Target, a minor tail protein from an unclassified Benedictvirus (possibly one domain of it): MAIQFRTQEIYANDLEVGDSFLYRDQYICTIEGIEDRGDKSLLLRVVSTTFGGMDLRFDVILRNWDVATVVIAVEVK
Starting binder, a nanobody: QVQLVESGGGLVQAEGSLRLSCLVSGDTDNWILLGWYRQAPGKQREFVARIDGEGSTLYADSVRGRFTISKDNSKKTLYLQMGSLQPEDTAVYYCRLLAYGPYWGQGTQVTVSS

Modelled complex:
């Protein structure tokens, strides 16, 4: 079974709750909350699920113009 | 160019149901990440639900169990089935597609009377 991701780069300022993005090229993080920090940056509250099925919740800070790699499709072969 | 057109909004009594539709038109066969958002008067836009290309769904806590997101790829249409509607669900509902950049519809008004 092979899993491939279709992705698209967008600016962080265009992210919405419900989007999933690649964090540090290793983790798929799904956004559960977005807070504008008032300094042209965003605090993203995210969840990433491990292979064992555990959810890891943490915060990611991106500047408005940072580029995020959003997962828009997962293909399973 | 991609366009999103919402329909199905209207006035409904509390505890009623509505089904919203979002027709995806234009030059794309990769509208895979689709979602619904809403904005009530005086409030910020909030997430309602999304469905990814695998068919996996995510719902806001406020609508879980009452709303169902689905899609029909052959009709290029995203749906939101809304049940057990309450006055607090009153808002303009927007569909969003993420494919070569985010696309938003113009919105459809849902008004729930008590």
């Amino acid at each position: 079974m092979a899993i491939q991701f279709r992705t698209q780069e967008i600016y962080a300022n265009d992210l919405e709750v419900g989007d999933s993005f690649l964090y540090r090229d290793q983790y798929i993080c799904t956004i559960e909350g977005i807070e504008d920090r008032g300094d042209k940056s965003l605090l993203l509250r995210v969840v990433s699920t491990t292979f064992g099925g555990m959810d890891l919740r943490f915060d990611v800070i991106l500047r408005n113009w940072d580029v995020a790699t959003v997962v828009i499709a997962v293909e399973v072969k | 160019q991609v366009q999103l057109v919402e329909s199905g909004g209207g006035l409904v009594q509390a505890e009623g149901s509505l089904r919203l539709s979002c027709l995806v038109s234009g030059d794309t066969d990769n509208w895979i990440l689709l979602g619904w958002y809403r904005q009530a008067p005086g409030k910020q836009r909030e997430f309602v639900a999304r469905i990814d290309g695998e068919g996996s769904t995510l719902y806001a806590d406020s609508v879980r169990g009452r709303f169902t997101i689905s899609k029909d790829n052959s009709k290029k249409t995203l749906y939101l089935q809304m049940g057990s509607l309450q006055p607090e669900d009153t808002a303009v509902y927007y569909c969003r597609l993420l494919a070569y950049g985010p696309y938003w519809g113009q919105g459809t008004q849902v008004t729930v009377s008590s």

The site on the target combines greasy strand residues, I10, V70 and I72, with an acidic stretch, D14, E16 and D19. Q8, V17 and G18 complete the patch. The nanobody meets it with its three variable loops (CDRs) and part of its framework: Y37, R45 and W104 reach the target's E16, while F47 packs on V17 and G18.

Every structure and every verdict on binding below comes from computation, not from an experiment. Each mutant is compared with the reference, the best design so far; the starting nanobody is the first. Every replacement is in the binder.

## L98I and A99N

In CDR3, L98 packs on the target's I10, V70 and I72, while the backbone of A99 hydrogen-bonds to Q8. In which direction does L98I plus A99N push predicted binding?

Sharply downward, so the reference stays. The model finds no placement it can trust, so there are no new contacts to read and nothing to show which replacement does the harm.

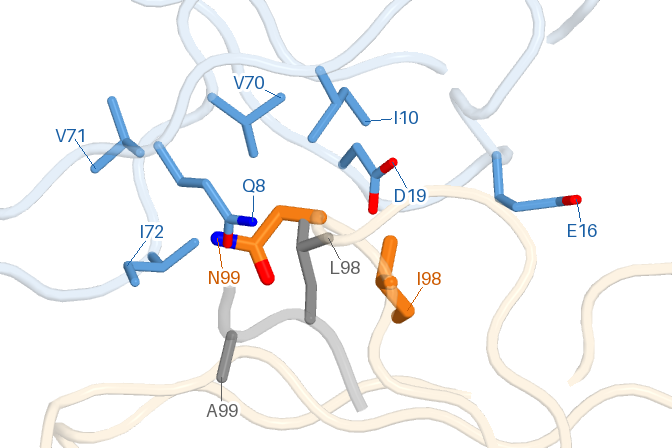
L98I and A99N laid onto the earlier design's pose, near target residues I10, V70 and I72; old side chains are gray, new ones orange, the target's blue. Each close-up shows one of several predicted models, with close polar atoms joined by dashes; the text counts only contacts that most of the models share.

## I32F, R50L and E54I

I32 in CDR1 packs on the target's I72. In CDR2, R50 packs on G18 and its side chain hydrogen-bonds to that residue's backbone, while E54 only grazes V74 and V76. Does I32F with R50L and E54I strengthen how the binder is predicted to hold the target?

No, predicted binding gets much weaker, and the reference is unchanged. Again no reliable pose emerges. One likely factor is that leucine at 50 cannot make arginine's hydrogen bond, but the three replacements are not separated.

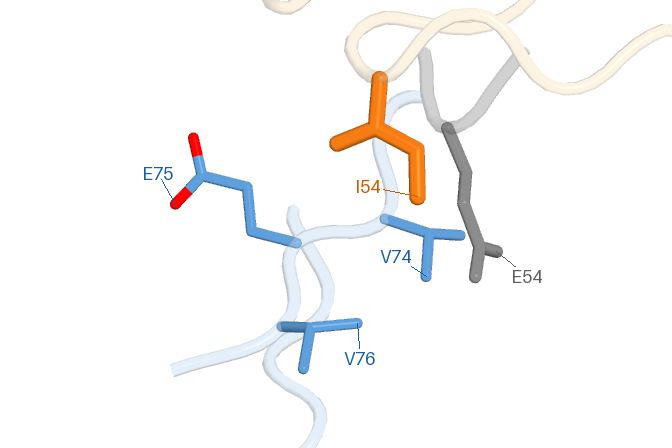
E54I near target residues V74, E75 and V76.

## W31L and A99Y

W31 in CDR1 has no steady contact with the target, and A99 still offers its backbone to Q8. In what direction, if any, would W31L and A99Y together move predicted binding?

Upward, and this mutant becomes the reference. L31 now packs on the target's R6, Y99 touches Q8 only lightly, and the unchanged L58 packs on G18. The smaller leucine may fit beside R6 better than tryptophan does, though A99Y could share the credit.

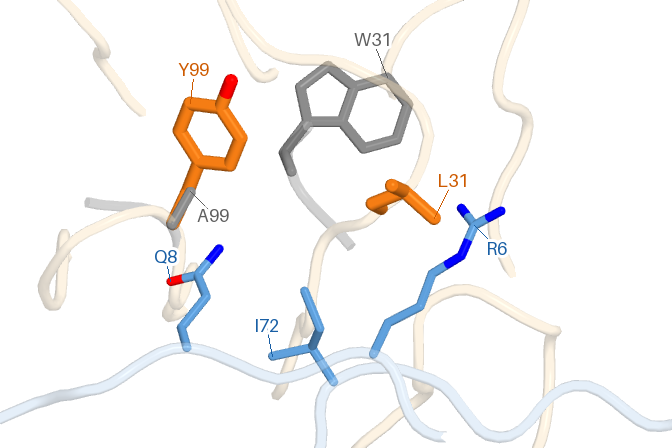
W31L and A99Y, with the old binder laid onto the new pose, near target residues R6, Q8 and I72.

## E54L and L98I

E54 now packs on the target's A73, with its negative charge close to that of E75. L98 packs on I10 and V70. Would ordering E54L with L98I give me a better binder than I have now?

Yes, a better binder is predicted, and both replacements are carried forward. L54 packs on A73 and E75, I98 keeps I10, and R50 gains a hydrogen bond to S20. Removing the clash of like charges is a plausible reason. L98I, part of a failing pair earlier, is evidently tolerable here.

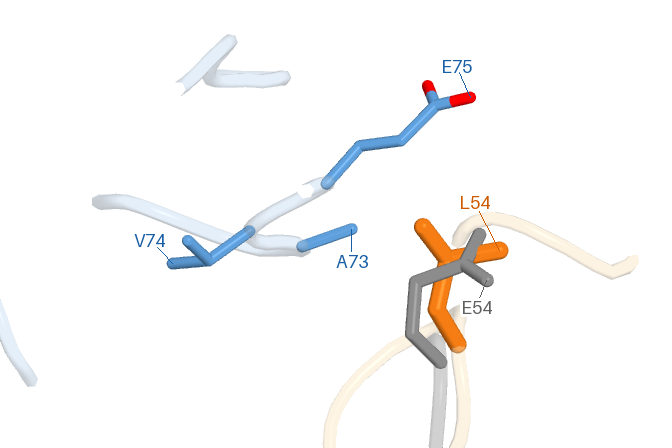
E54L near target residues A73, V74 and E75.

## R96S and Y100H

R96 in CDR3 forms a salt bridge with the target's D19, packs on E16, and hydrogen-bonds through its side chain to the backbone of D14. Y100 packs on Q8 and hydrogen-bonds to it through its own backbone. In which direction does R96S plus Y100H push predicted binding?

Far downward, so the reference stands. The pose is too uncertain to interpret. Serine is short and uncharged, so it cannot replace arginine's salt bridge, which probably contributes to the fall.

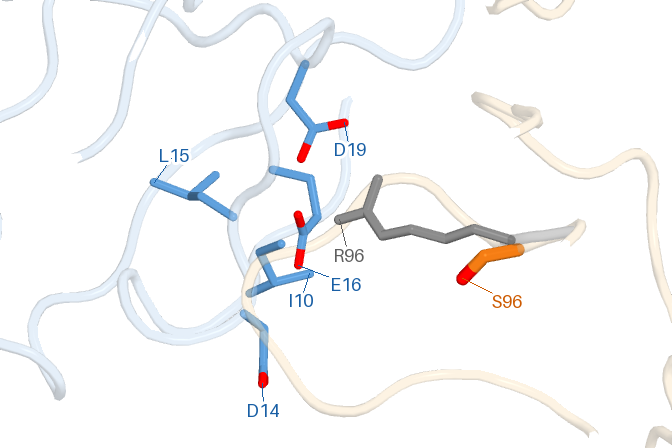
R96S laid onto the earlier design's pose, near target residues D14, E16 and D19.

## L33M and Y99Q

L33 in CDR1 packs on the target's I72, and Y99 lightly touches Q8. Does L33M with Y99Q strengthen predicted binding?

No, predicted binding gets weaker, and neither replacement is kept. M33 still packs on I72, and Q99 brushes Q8 and I72. I32 and I98 gain contacts, but D52 loses its packing on I72 and A73, and G53 loses its backbone-to-backbone hydrogen bond with I72. Those losses may outweigh the gains.

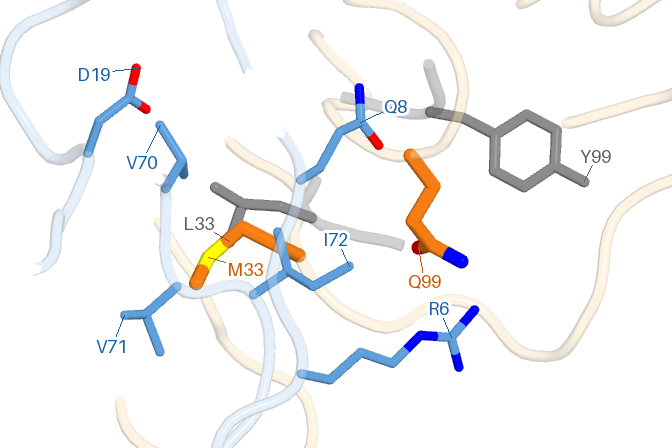
L33M and Y99Q near target residues Q8, D19 and I72.

## D52M, Y100N and P102V

D52 in CDR2 packs on the target's I72 and A73, and its side chain hydrogen-bonds to the backbone of V74. Y100 has its packing and backbone bond at Q8, and P102 packs on D14. In what direction, if any, would D52M, Y100N and P102V move predicted binding?

Upward, and the reference now includes all three. M52 packs on V71, I72 and A73, N100 keeps the backbone bond to Q8, and V102 reaches I10 as well as D14. R50 loses its bond to S20. A greasy methionine plausibly suits this greasy strand better than a charged aspartate, but the trio is untested individually.

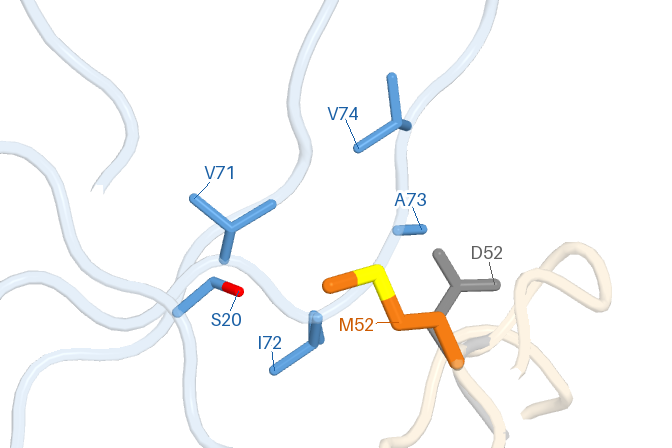
D52M near target residues V71, I72, A73 and V74.

## R50W and G53S

R50 packs on the target's G18 and bonds to its backbone; G53 pairs backbone to backbone with I72. Would ordering R50W with G53S give me a better binder than I have now?

No, a much worse binder is predicted, and the reference holds. No dependable pose is available. Bulky tryptophan is a poor stand-in for arginine's hydrogen bonding, which may explain part of the loss; the effect of G53S remains unclear.

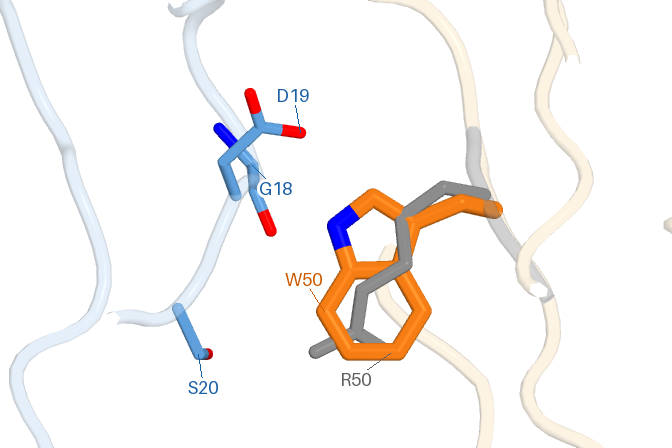
R50W near target residues G18, D19 and S20.

## R50K and Y99N

The same R50 contacts are at stake, along with Y99's light touch on the target's Q8. In which direction does R50K plus Y99N push predicted binding?

Downward, though less severely than the last pair, and the reference is kept. K50 still bonds to the backbone of G18 and adds a bond to S20, while N99 touches Q8 as lightly as before. But both K50 and L58 lose their packing on G18, which may be the cost.

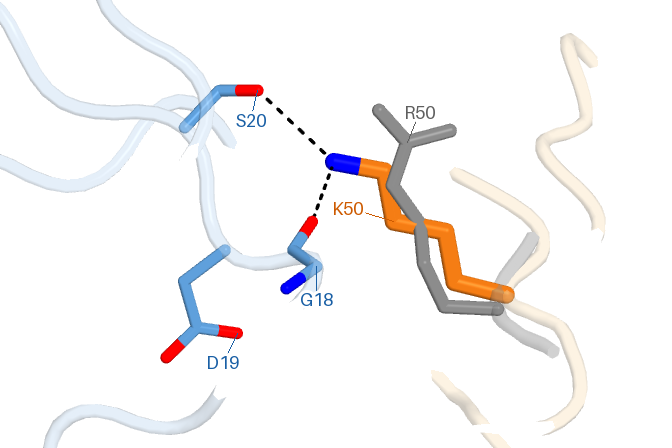
R50K near target residues G18, D19 and S20.

## R50H and L54W

R50 holds G18 as before, and L54 packs on the target's A73 and E75. Does R50H with L54W strengthen predicted binding?

No, it gets much weaker, and the reference remains. H50 keeps both contacts with G18, W54 packs on A73 and V74, and D29 even gains a salt bridge with R6. M52, however, loses V71 and A73. The larger tryptophan may crowd it, though the contacts hardly account for so big a drop.

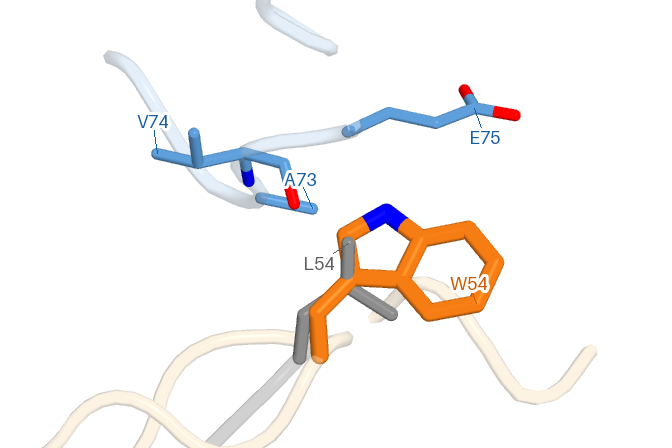
L54W near target residues A73, V74 and E75.

## L33F, R50H and V102Y

L33 packs on the target's I72, R50 holds G18, and V102 packs on I10 and D14. In what direction, if any, would L33F, R50H and V102Y move predicted binding?

Steeply downward, so nothing is carried forward. There is no believable pose to inspect. Phenylalanine and tyrosine are both larger than the residues they replace, so crowding is possible, but R50H also featured in the previous fall.

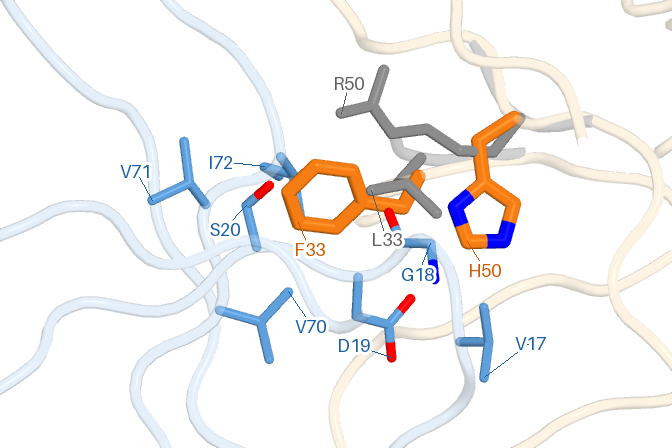
L33F and R50H laid onto the earlier design's pose, near target residues G18, D19 and I72.

## R96M, Y99E and V102Y

R96 still bridges to the target's D19, Y99 grazes Q8, and V102 packs on I10 and D14. Would ordering R96M, Y99E and V102Y give me a better binder than I have now?

No, a far worse one is predicted, and the reference survives. The modelled pose cannot be relied on. Methionine has no charge with which to answer D19, a likely part of the problem, as with serine at this position.

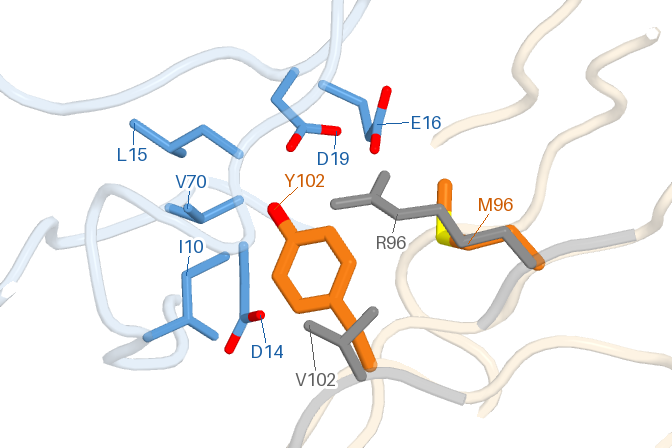
V102Y and R96M laid onto the earlier design's pose, near target residues I10, D14, E16 and D19.

## I32E and G53I

I32 lightly touches the target's I72, and G53 pairs with that residue backbone to backbone. In which direction does I32E plus G53I push predicted binding?

Strongly downward; the reference does not change. E32 has no steady contact. I53 packs on V71 and V74 but gives up the backbone pairing, while L31 loses R6, F47 loses G18 and M52 loses V71. R50 gains a salt bridge with D19, yet the new contacts apparently do not compensate.

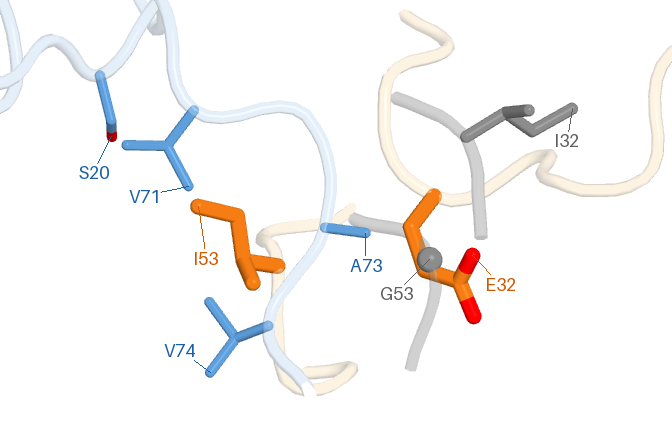
G53I and I32E, with the old binder laid onto the new pose, near target residues V71, A73 and V74.

## L33Q and G101T

L33 packs on the target's I72, and G101 only skims Q8. Does L33Q with G101T strengthen predicted binding?

Yes, it does, and this mutant becomes the reference. Q33 keeps I72 and adds a hydrogen bond to D19, while T101 lightly touches I10. D29 gains a salt bridge with R6, and L31 gains a backbone bond to R6 and packing on A73; V102 loses D14. A polar side chain beside an acidic residue is a sensible gain, though G101T comes with it.

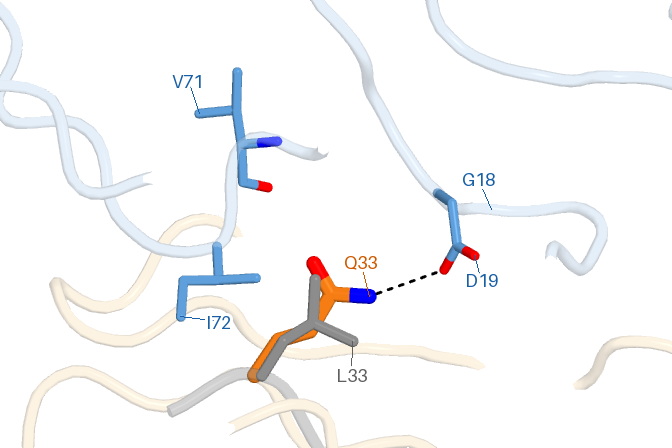
L33Q near target residues D19 and I72.

## R96F and I98L

R96 keeps its contacts with the target's D14, E16 and D19, and I98 packs on Q8, I10 and I72. In what direction, if any, would R96F and I98L move predicted binding?

Far downward, and the reference stays put. No pose is secure enough to read. Phenylalanine, like serine and methionine, cannot form the salt bridge with D19, which is probably important here.

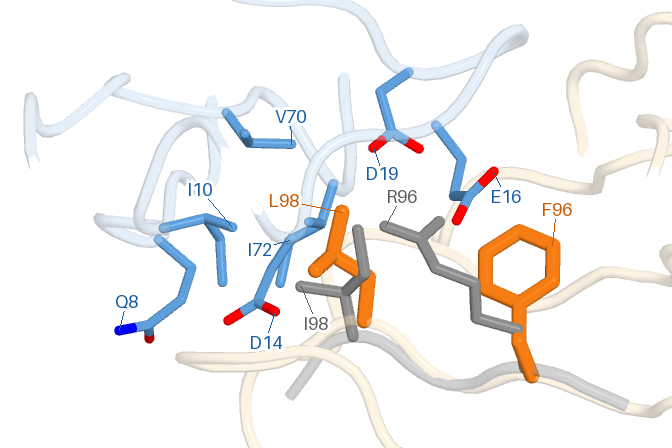
I98L and R96F laid onto the earlier design's pose, near target residues I10, D14, E16 and D19.

## L31V and I32Y

L31 packs on the target's R6 and A73 and bonds to R6 through its backbone; I32 lightly touches I72. Would ordering L31V with I32Y give me a better binder than I have now?

No, an equivalent binder is predicted, so the reference is retained. V31 packs on R6 alone, Y32 touches I72 as lightly as before, and L54 loses V74. The contacts do not explain why these losses cost so little.

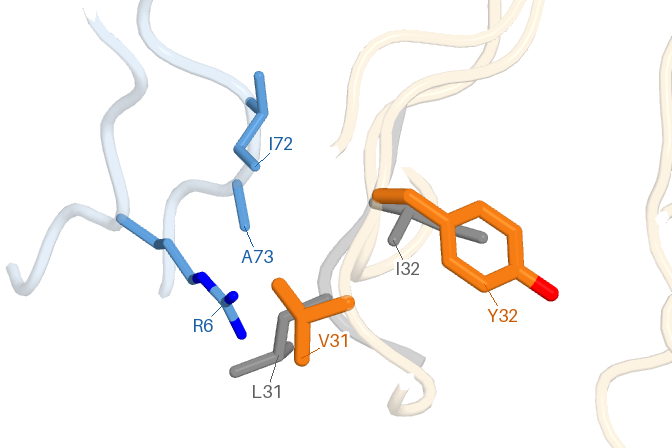
L31V and I32Y near target residues R6, I72 and A73.

## The final reference

The best design overall is the mutant that introduced L33Q and G101T, predicted to bind far better than the starting nanobody: QVQLVESGGGLVQAEGSLRLSCLVSGDTDNLIQLGWYRQAPGKQREFVARIMGLGSTLYADSVRGRFTISKDNSKKTLYLQMGSLQPEDTAVYYCRLIYNTVYWGQGTQVTVSS

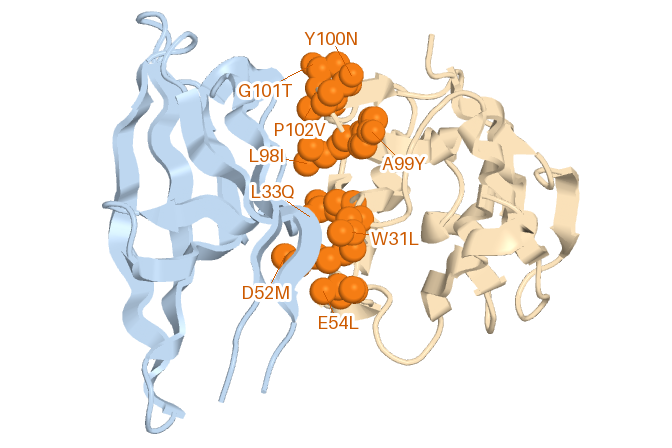
The whole final complex, with the target pale blue, the binder pale orange, and side chains that differ from the start as orange spheres.

## What this target wants from a binder

The predictions favor a positive charge in CDR3 facing the acidic stretch. R96 reaches D14, E16 and D19, and every replacement tried there, always in company, falls heavily. They also favor arginine at 50, against G18: lysine loses less than leucine, tryptophan or histidine, though none is tested alone.

Along the strand from V71 to E75, the favored side chains are greasy and unbranched by charge: methionine at 52 and leucine at 54, where an acid would sit near E75. Tryptophan at 54 appears in a failing pair. Glycine at 53 looks worth keeping for its backbone pairing with I72, since both mutants that change it do badly.

At 33, glutamine can serve both I72 and D19. At 31, leucine or valine can pack on R6. Position 98 favors a medium greasy residue facing I10, and 102 a small one; tyrosine at 102 appears only in failures. At 100, the backbone bond to Q8 survives the change from tyrosine to asparagine. The framework residues Y37, R45, F47 and W104 also hold the E16 to G18 edge, but they are never varied, so their importance is inferred from contacts alone.

What to avoid, then, is losing the positive charge at 96, putting acids near E75, and adding bulk where the fit is already close. Because replacements arrive together, these remain leanings, not proofs.